Designing a minibinder against a bacterial mannose-6-phosphate isomerase domain protein

The target is a bacterial protein containing a mannose-6-phosphate isomerase type II C-terminal domain. Its binding site is a face of beta strands, with hydrophobic side chains bordered by charged residues and loops.

Target sequence: MSKLKIVKKPWGREIWFAHTPAYAAKILIVKKGCRLSLQYHRNKMETLFIDKGILKVSTGKVGGKLKTKTVKAGFVLHLPPKTVHRTHAIKECRIIEVSTPQLTDIVRIQDDYNRIK

Starting binder, a largely helical chain of 88 residues: SQERREREEREALREALRFIRIILSGEYYQYYGFYYDEDDDYYDYGYYGTSPRRSARVIAGAIAFIFRMRGLHRLAEAFLEEYRRLVR

Co-folded model of the target and the binder:
């Protein structure tokens, strides 16, 4: 197998294991104290599995209120399209993501890294 | 074309099984899991995380679910059949 694609992010990195027309799979390494943007996907459906770490997860409907909980290894988060979510690593997290193959349909609502346009 | 779709599905199956083998290998898990205490740097508490087999089972289910939601029911069934052989 060729070298895996690593994508650096302001909060850590993604390791891309698969991107086929049928699905995508990657592992997210989120640095302690960092959080992803508050965001949703227009068409992407994804499942996140917390493989290591402690993660604060916020979810809600677009335009609705967020519900937040702190979870640890073993937690499964299912995210249908248009589900607002944010993950915040209390400890460094390893998250396994599998999804439908849309990788560029993100809508950011709030972003610590000034990437909202 | 149906031939391109069939080739793409065979590729997806192969890649999905390879990903499962990586998870099962334990390369991302220690023999003991780590638990981080907010009041401590961390302790090694043994099995305080998911096992490779449990992680693989959850991820295999998620992959099959995605295949089904994409209308790829034969691919989902083929994948789960091969997955079951891997974990025997």
């Amino acid at each position: 197998m060729s070298k895996l694609k690593i994508v650096k992010k302001p909060w850590g990195r993604e390791i891309w294991f698969a991107h086929t027309p049928a699905y995508a799979a990657k592992i997210l390494i989120v640095k302690k104290g960092c959080r992803l943007s508050l965001q949703y996907h227009r068409n992407k459906m994804e499942t996140l599995f917390i493989d290591k770490g402690i993660l604060k997860v916020s979810t809600g409907k677009v335009g609705g209120k967020l519900k937040t909980k702190t979870v640890k290894a073993g937690f499964v988060l299912h995210l249908p399209p248009k589900t607002v979510h944010r993950t915040h690593a209390i400890k460094e997290c390893r998250i396994i993501e599998v999804s439908t193959p849309q990788l560029t349909d993100i809508v950011r609502i709030q972003d610590d890294y000034n990437r909202i346009k | 074309s149906q031939e391109r779709r069939e080739r793409e599905e065979r590729e997806a199956l192969r890649e999905a099984l390879r990903f499962i083998r990586i998870i099962l290998s334990g390369e991302y898990y220690q023999y003991y899991g780590f638990y981080y205490d907010e009041d401590d740097d961390y302790y090694d508490y043994g099995y305080y995380g998911t096992s490779p087999r449990r992680s693989a089972r959850v991820i295999a289910g998620a992959i099959a679910f995605i295949f089904r939601m994409r209308g790829l029911h034969r691919l989902a069934e083929a994948f789960l059949e091969e997955y079951r052989r891997l974990v025997r």

All structures here are computed, and the effect of each change is inferred from the modelled interface rather than measured. Each variant is made from the working design, the best so far, and compared with it. Target residues are always called so; all others belong to the binder.

1. What happens with E to L at position 15, D to F at 40, V to W at 58 and F to K at 67? E15 and D40 only graze the target, V58 rests on target F49, and F67 on target A22 and Y23. Prediction: Predicted affinity is far lower, and no reliable binding pose emerges. Tryptophan may crowd the interface, or lysine may put a charge in a hydrophobic spot.

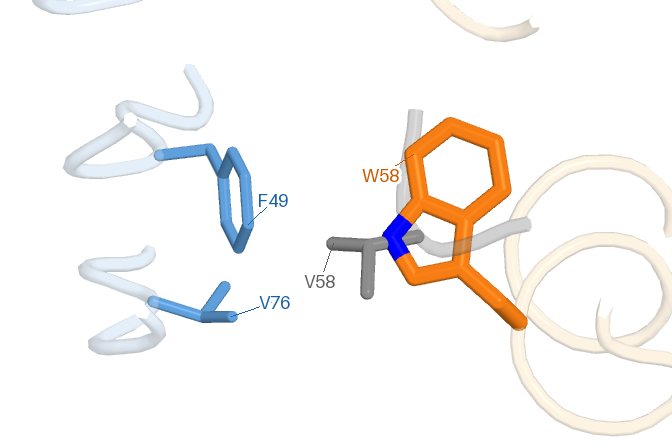
V to W at position 58, overlaid near target F49 and V76, with the old side chain gray, the new one orange and target residues blue. Each close-up shows one of several predicted models, with close polar atoms joined by dashes; the text counts only contacts that most of the models share.

2. What about E to Y at position 8 and F to V at 34? E8 lies against target P21, and F34 against target K52. Prediction: Predicted affinity is about the same, so the starting design stays. Y8 keeps the proline contact, while V34 makes only glancing ones, suggesting that neither original side chain is essential.

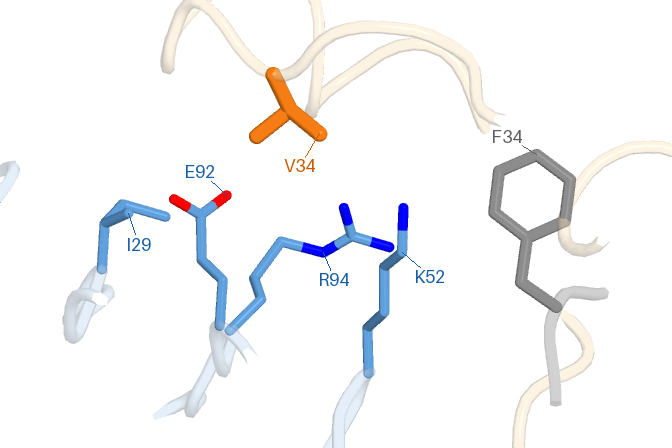
F to V at position 34, overlaid near target I29, K52, E92 and R94.

3. Loop residue D37 has no lasting target contact. What does D to W at position 37 do? Prediction: The variant is a comparable predicted binder and is set aside. W37 lies on target E92, but an exposed, charged neighbor probably offers the ring little burial.

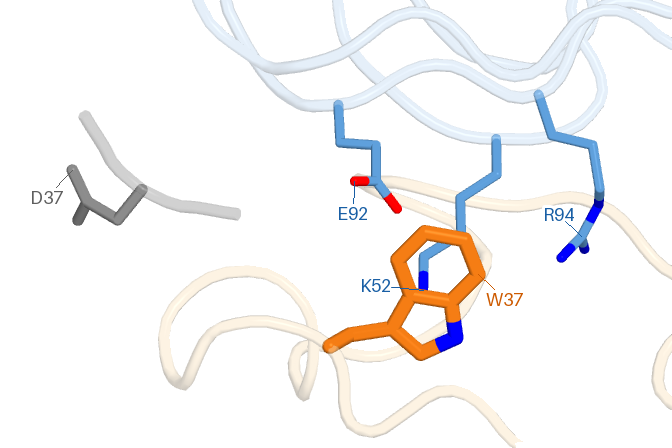
D to W at position 37, overlaid near target K52, E92 and R94.

4. How do R to L at position 18 and Y to F at 29 fare? R18 brushes target M1 and F17, and Y29 hydrogen-bonds to target D51. Prediction: Predicted affinity is higher, and both changes enter the working design. L18 and I22 now meet target M1, while F29, lacking the hydroxyl, lies along target R94. Added nonpolar contact may help, though neither change is isolated.

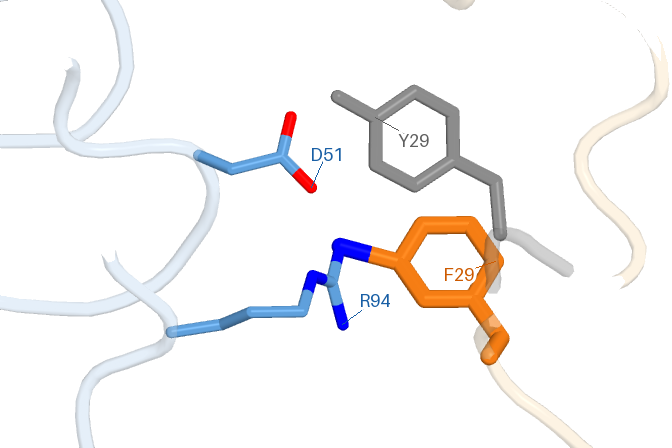
Y to F at position 29, overlaid near target D51 and R94.

5. What follows from E to Q at position 15, Y to F at 42, R to Q at 70 and L to V at 72? E15 makes faint contacts, Y42 touches target K52, R70 hydrogen-bonds to the backbone of target P21 and A22, and L72 touches that alanine. Prediction: Predicted affinity hardly moves, and nothing is kept. The hydrogen bonds at 70 and the contact at 42 vanish, perhaps offset by Q15 reaching target A18 and A12 reaching target T20 and Y23.

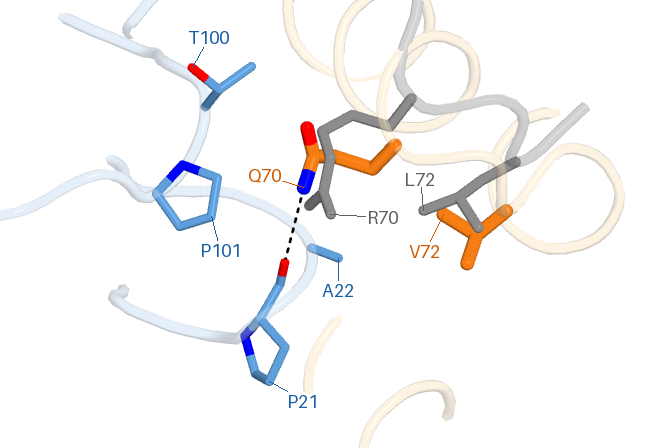
R to Q at position 70 and L to V at 72, with target P21, A22, T100 and P101.

6. And E to L at position 15, Y to F at 36 and T to A at 50? E15 skims target A18, H19, T20 and Y23, Y36 has no stable partner, and T50 touches target D51. Prediction: This is a far better predicted binder and becomes the working design. L15 settles on target F17 and A18, and nearby A12 on target T20 and Y23. F36 meets target K52, E92 and R94, and A50 forms a backbone hydrogen bond with target D51. Any of the three could contribute.

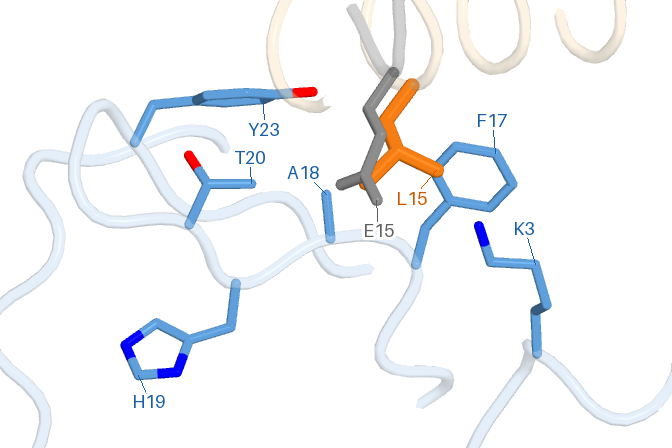
E to L at position 15, with target F17, A18, H19, T20 and Y23.

7. L15 now sits on target F17 and A18. What does the reversal alone do, L to E at position 15? Prediction: Predicted affinity is lower, so leucine stays. Glutamate hardly engages, and A12 loses target T20 and Y23. This isolates a benefit of leucine, whose nonpolar side chain probably seats the first helix against the hydrophobic patch.

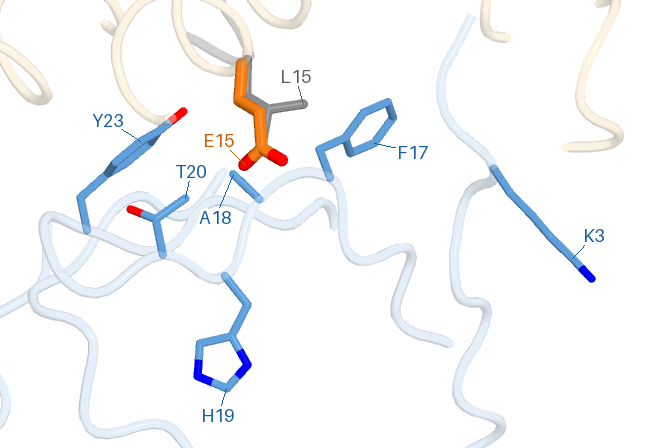
L to E at position 15, with target F17, A18, H19, T20 and Y23.

8. What comes of R to P at position 14, A to I at 16 and D to M at 37? R14 is near the like charge of target K3, the backbone of A16 hydrogen-bonds to target Y23, and D37 has no regular contact. Prediction: The variant is a far poorer predicted binder, with no dependable pose. Proline may break the first helix, and isoleucine may not fit where alanine does.

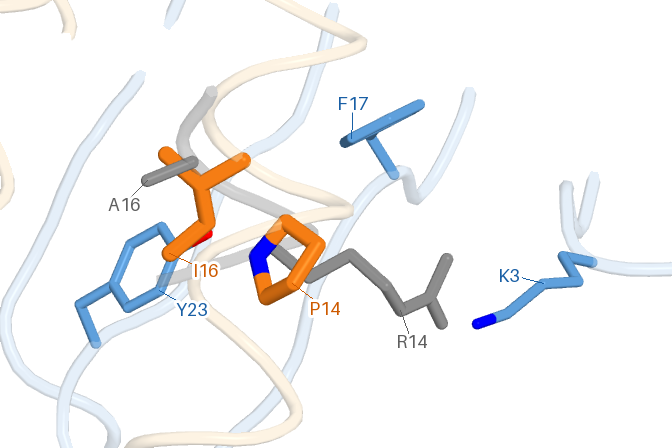
A to I at position 16 and R to P at 14, overlaid near target K3, F17 and Y23.

9. What of A to F at position 12, A to V at 16, D to E at 44 and I to V at 59? Both alanines hydrogen-bond through their backbones to target Y23, D44 grazes target K91, and I59 rests on target I96. Prediction: Predicted affinity is far lower, and the binder cannot be placed with confidence. As in variant 8, enlarging an alanine may push the helix off target Y23, though other changes share the suspicion.

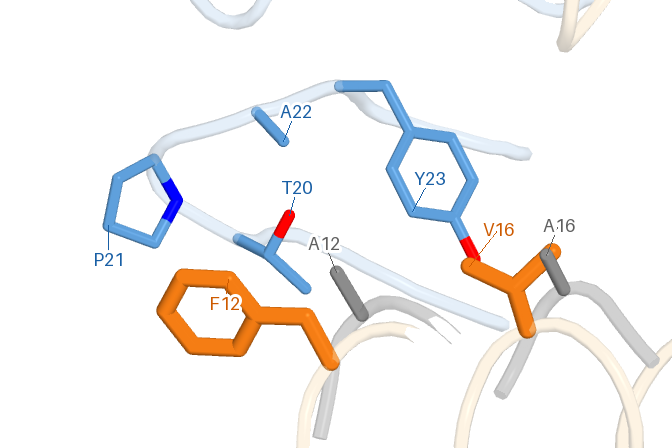
A to F at position 12 and A to V at 16, overlaid near target T20, P21, A22 and Y23.

10. How does the binder take L to Y at position 18, F to L at 29, D to S at 44 and R to P at 70? L18 touches target F17, F29 target R94, and D44, faintly, target K91; R70 hydrogen-bonds to the backbone of target P21. Prediction: It becomes a far poorer predicted binder, without a convincing pose. Since glutamine is tolerated at 70 in variant 5, proline distorting the third helix is a likelier cause than the lost hydrogen bond.

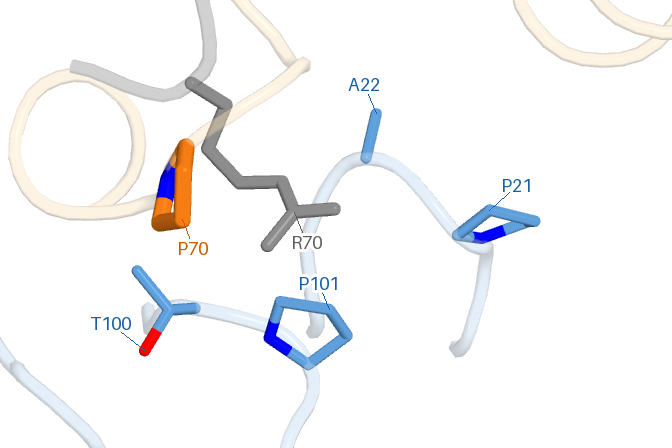
R to P at position 70, overlaid near target P21, A22, T100 and P101.

11. What happens with E to D at position 8, I to A at 66 and M to E at 69? E8 touches target P21, I66 covers target V98, S99 and T100, and M69 meets target M45. Prediction: Predicted affinity is far lower. D8 keeps its contact, but A66 scarcely reaches the surface and E69 shifts to target T100. Lost hydrophobic packing along the third helix is the likely cost.

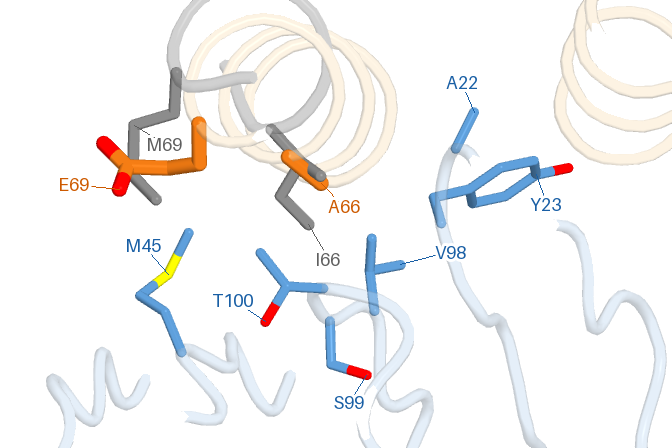
I to A at position 66 and M to E at 69, with target M45, V98, S99 and T100.

12. Loop residue G49 lightly touches target D51 and A73. What does G to S at position 49 do? Prediction: Predicted affinity is higher, and serine joins the working design. Its own contacts remain faint, but neighboring Y48 gains a backbone hydrogen bond with target G53. Less flexible than glycine, serine may steady the loop for this pairing.

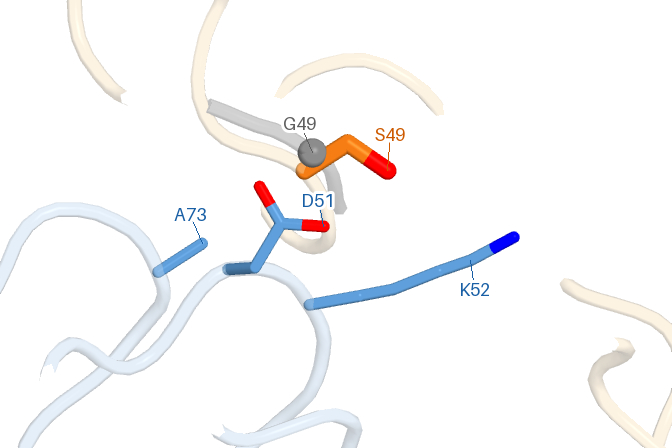
G to S at position 49, with target D51, K52 and A73.

13. What about L to R at position 18, Y to F at 32, I to V at 66 and R to E at 85? L18 touches target F17, Y32 target L4, and I66 target V98, S99 and T100; R85 has no lasting contact. Prediction: The result is a better predicted binder, and all four are kept. R18 hydrogen-bonds to the backbone of target F17, F32 lies on target I15 and F17, V66 meets target Y23, S99 and T100, and E85 stays unengaged. D39 also gains a salt bridge to target K32. Credit cannot be divided, but leucine at 18 appears dispensable.

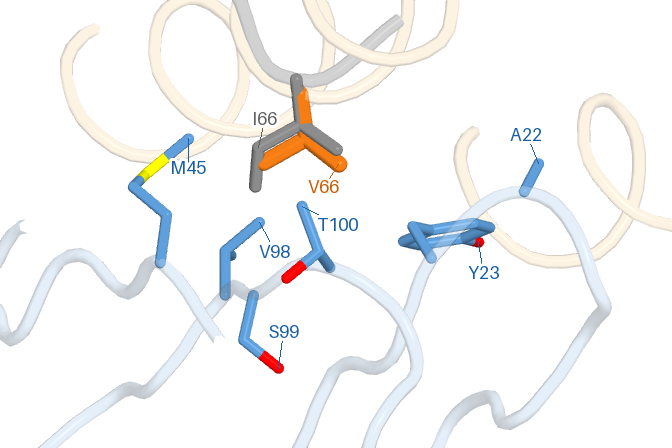
I to V at position 66, with target Y23, V98, S99 and T100.

14. How do Y to D at position 35 and E to D at 77 fare? Y35 brushes target E92, and E77, in the fourth helix, has no regular target partner. Prediction: Predicted affinity is essentially unchanged, and the working design stands. The contacts stay as they were, so both positions are probably peripheral.

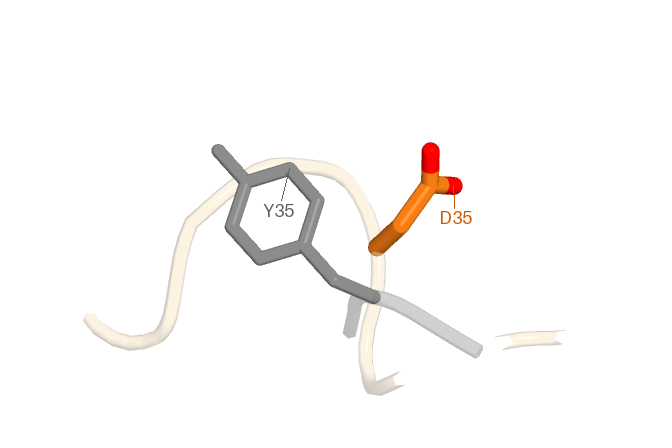
Y to D at position 35, with no target residue close enough to draw.

15. What follows from F to Y at position 32 and F to A at 34? F32 lies on target I15 and F17, and F34 on target K52 and R94. Prediction: This is a similar predicted binder, and it is not adopted. Y32 keeps target I15, while A34 loses contact. Neighbors may compensate, as Y31 reaches target F17 and F36 reaches target I29 and E92.

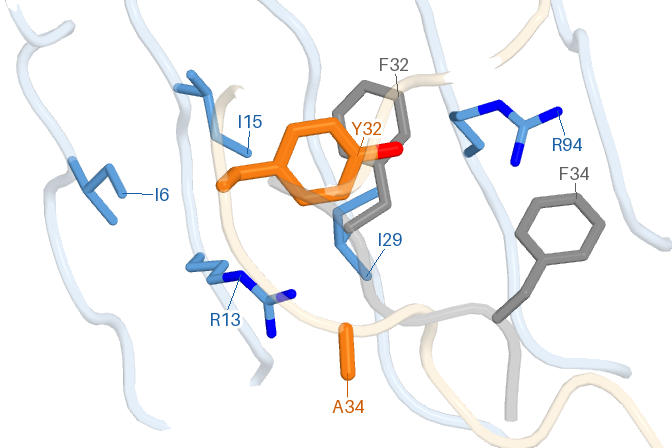
F to Y at position 32 and F to A at 34, overlaid near target R13, I15, I29 and R94.

16. In the working design, L15 rests on target A18. What does L to Q at position 15 do? Prediction: Predicted affinity is far lower. Q15 still touches that alanine, while E8 loses its packing against target P21, and A50 against target D51. Together with variant 7, this suggests that the site favors a nonpolar side chain, not merely an uncharged one. The contacts do not explain the size of the drop.

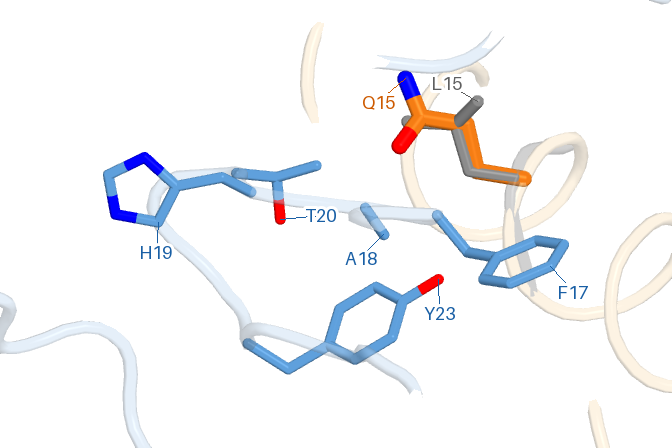
L to Q at position 15, with target F17, A18, H19, T20 and Y23.

17. What if a hydroxyl moves, through Y to F at position 28 and F to Y at 34? Y28 hydrogen-bonds to target R94, and F34 lies on target K52 and R94. Prediction: The variant is a poorer predicted binder. F28 touches target I27, R94 and I96 without the hydrogen bond, and Y34 only skims target R13. Because position 34 tolerates valine and alanine, the hydroxyl lost at 28 is a plausible cause, though tyrosine at 34 may also fit badly.

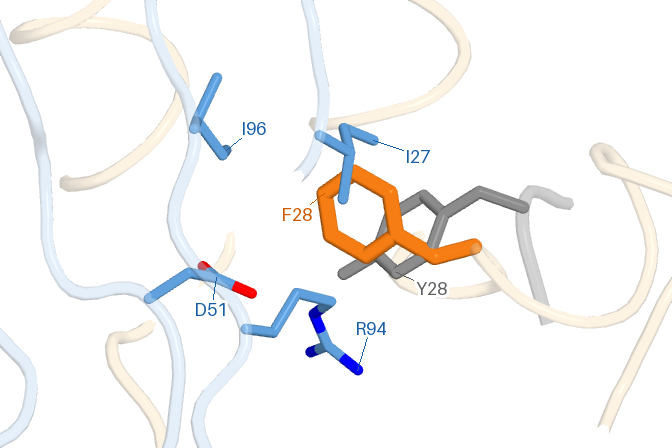
Y to F at position 28, with target I27, D51, R94 and I96.

18. What comes of F to S at position 29 and E to K at 38? F29 now only grazes target R94, and E38 has no stable contact. Prediction: Predicted affinity stays about level, and neither change is kept. Neither new residue engages the target, and D39 loses its salt bridge to target K32, suggesting that this bridge and the ring at 29 add little.

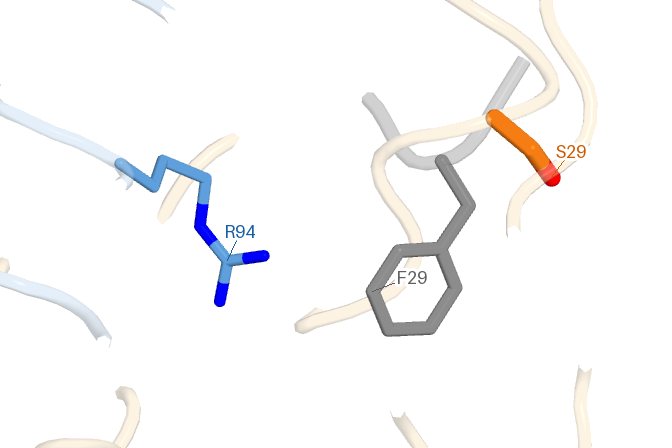
F to S at position 29, with target R94.

The best design overall is variant 13, a far better predicted binder than the start, with a confidently modelled interface. It carries L15, F29, F32, F36, S49, A50, V66 and E85, with position 18 back to arginine.

Final sequence: SQERREREEREALRLALRFIRIILSGEYFQYFGFYFDEDDDYYDYGYYSASPRRSARVIAGAIAFVFRMRGLHRLAEAFLEEYRELVR

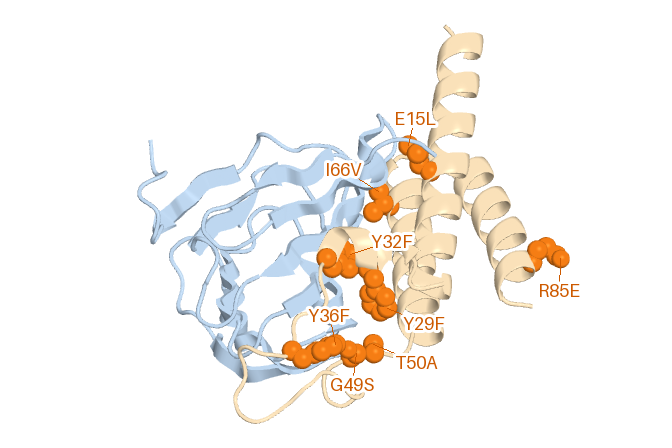
The whole final complex, with the target pale blue, the binder pale orange and side chains that differ from the start as orange spheres.

What, then, does this target want? The predictions favor hydrophobic cover for its strands. In the first helix, F19, I22 and I23, never varied, together cover target F17, I27 and I96. In the third, V58, I59, I63, V66, F67 and M69 span target F49, I96, V98, Y23 and M45. At the rim, the predictions favor tyrosine at 28, hydrogen-bonded to target R94, and a loop at 48 to 50 that pairs with the backbone of target D51 and G53. The clearest evidence, from single changes, supports leucine at 15 and serine at 49.

The predictions argue against polar residues at 15. Less certainly, since these changes come in groups, they disfavor enlarging the alanines at 12 and 16, bulk at 58, alanine at 66, charge at 67 or 69, and proline in the contacting helices.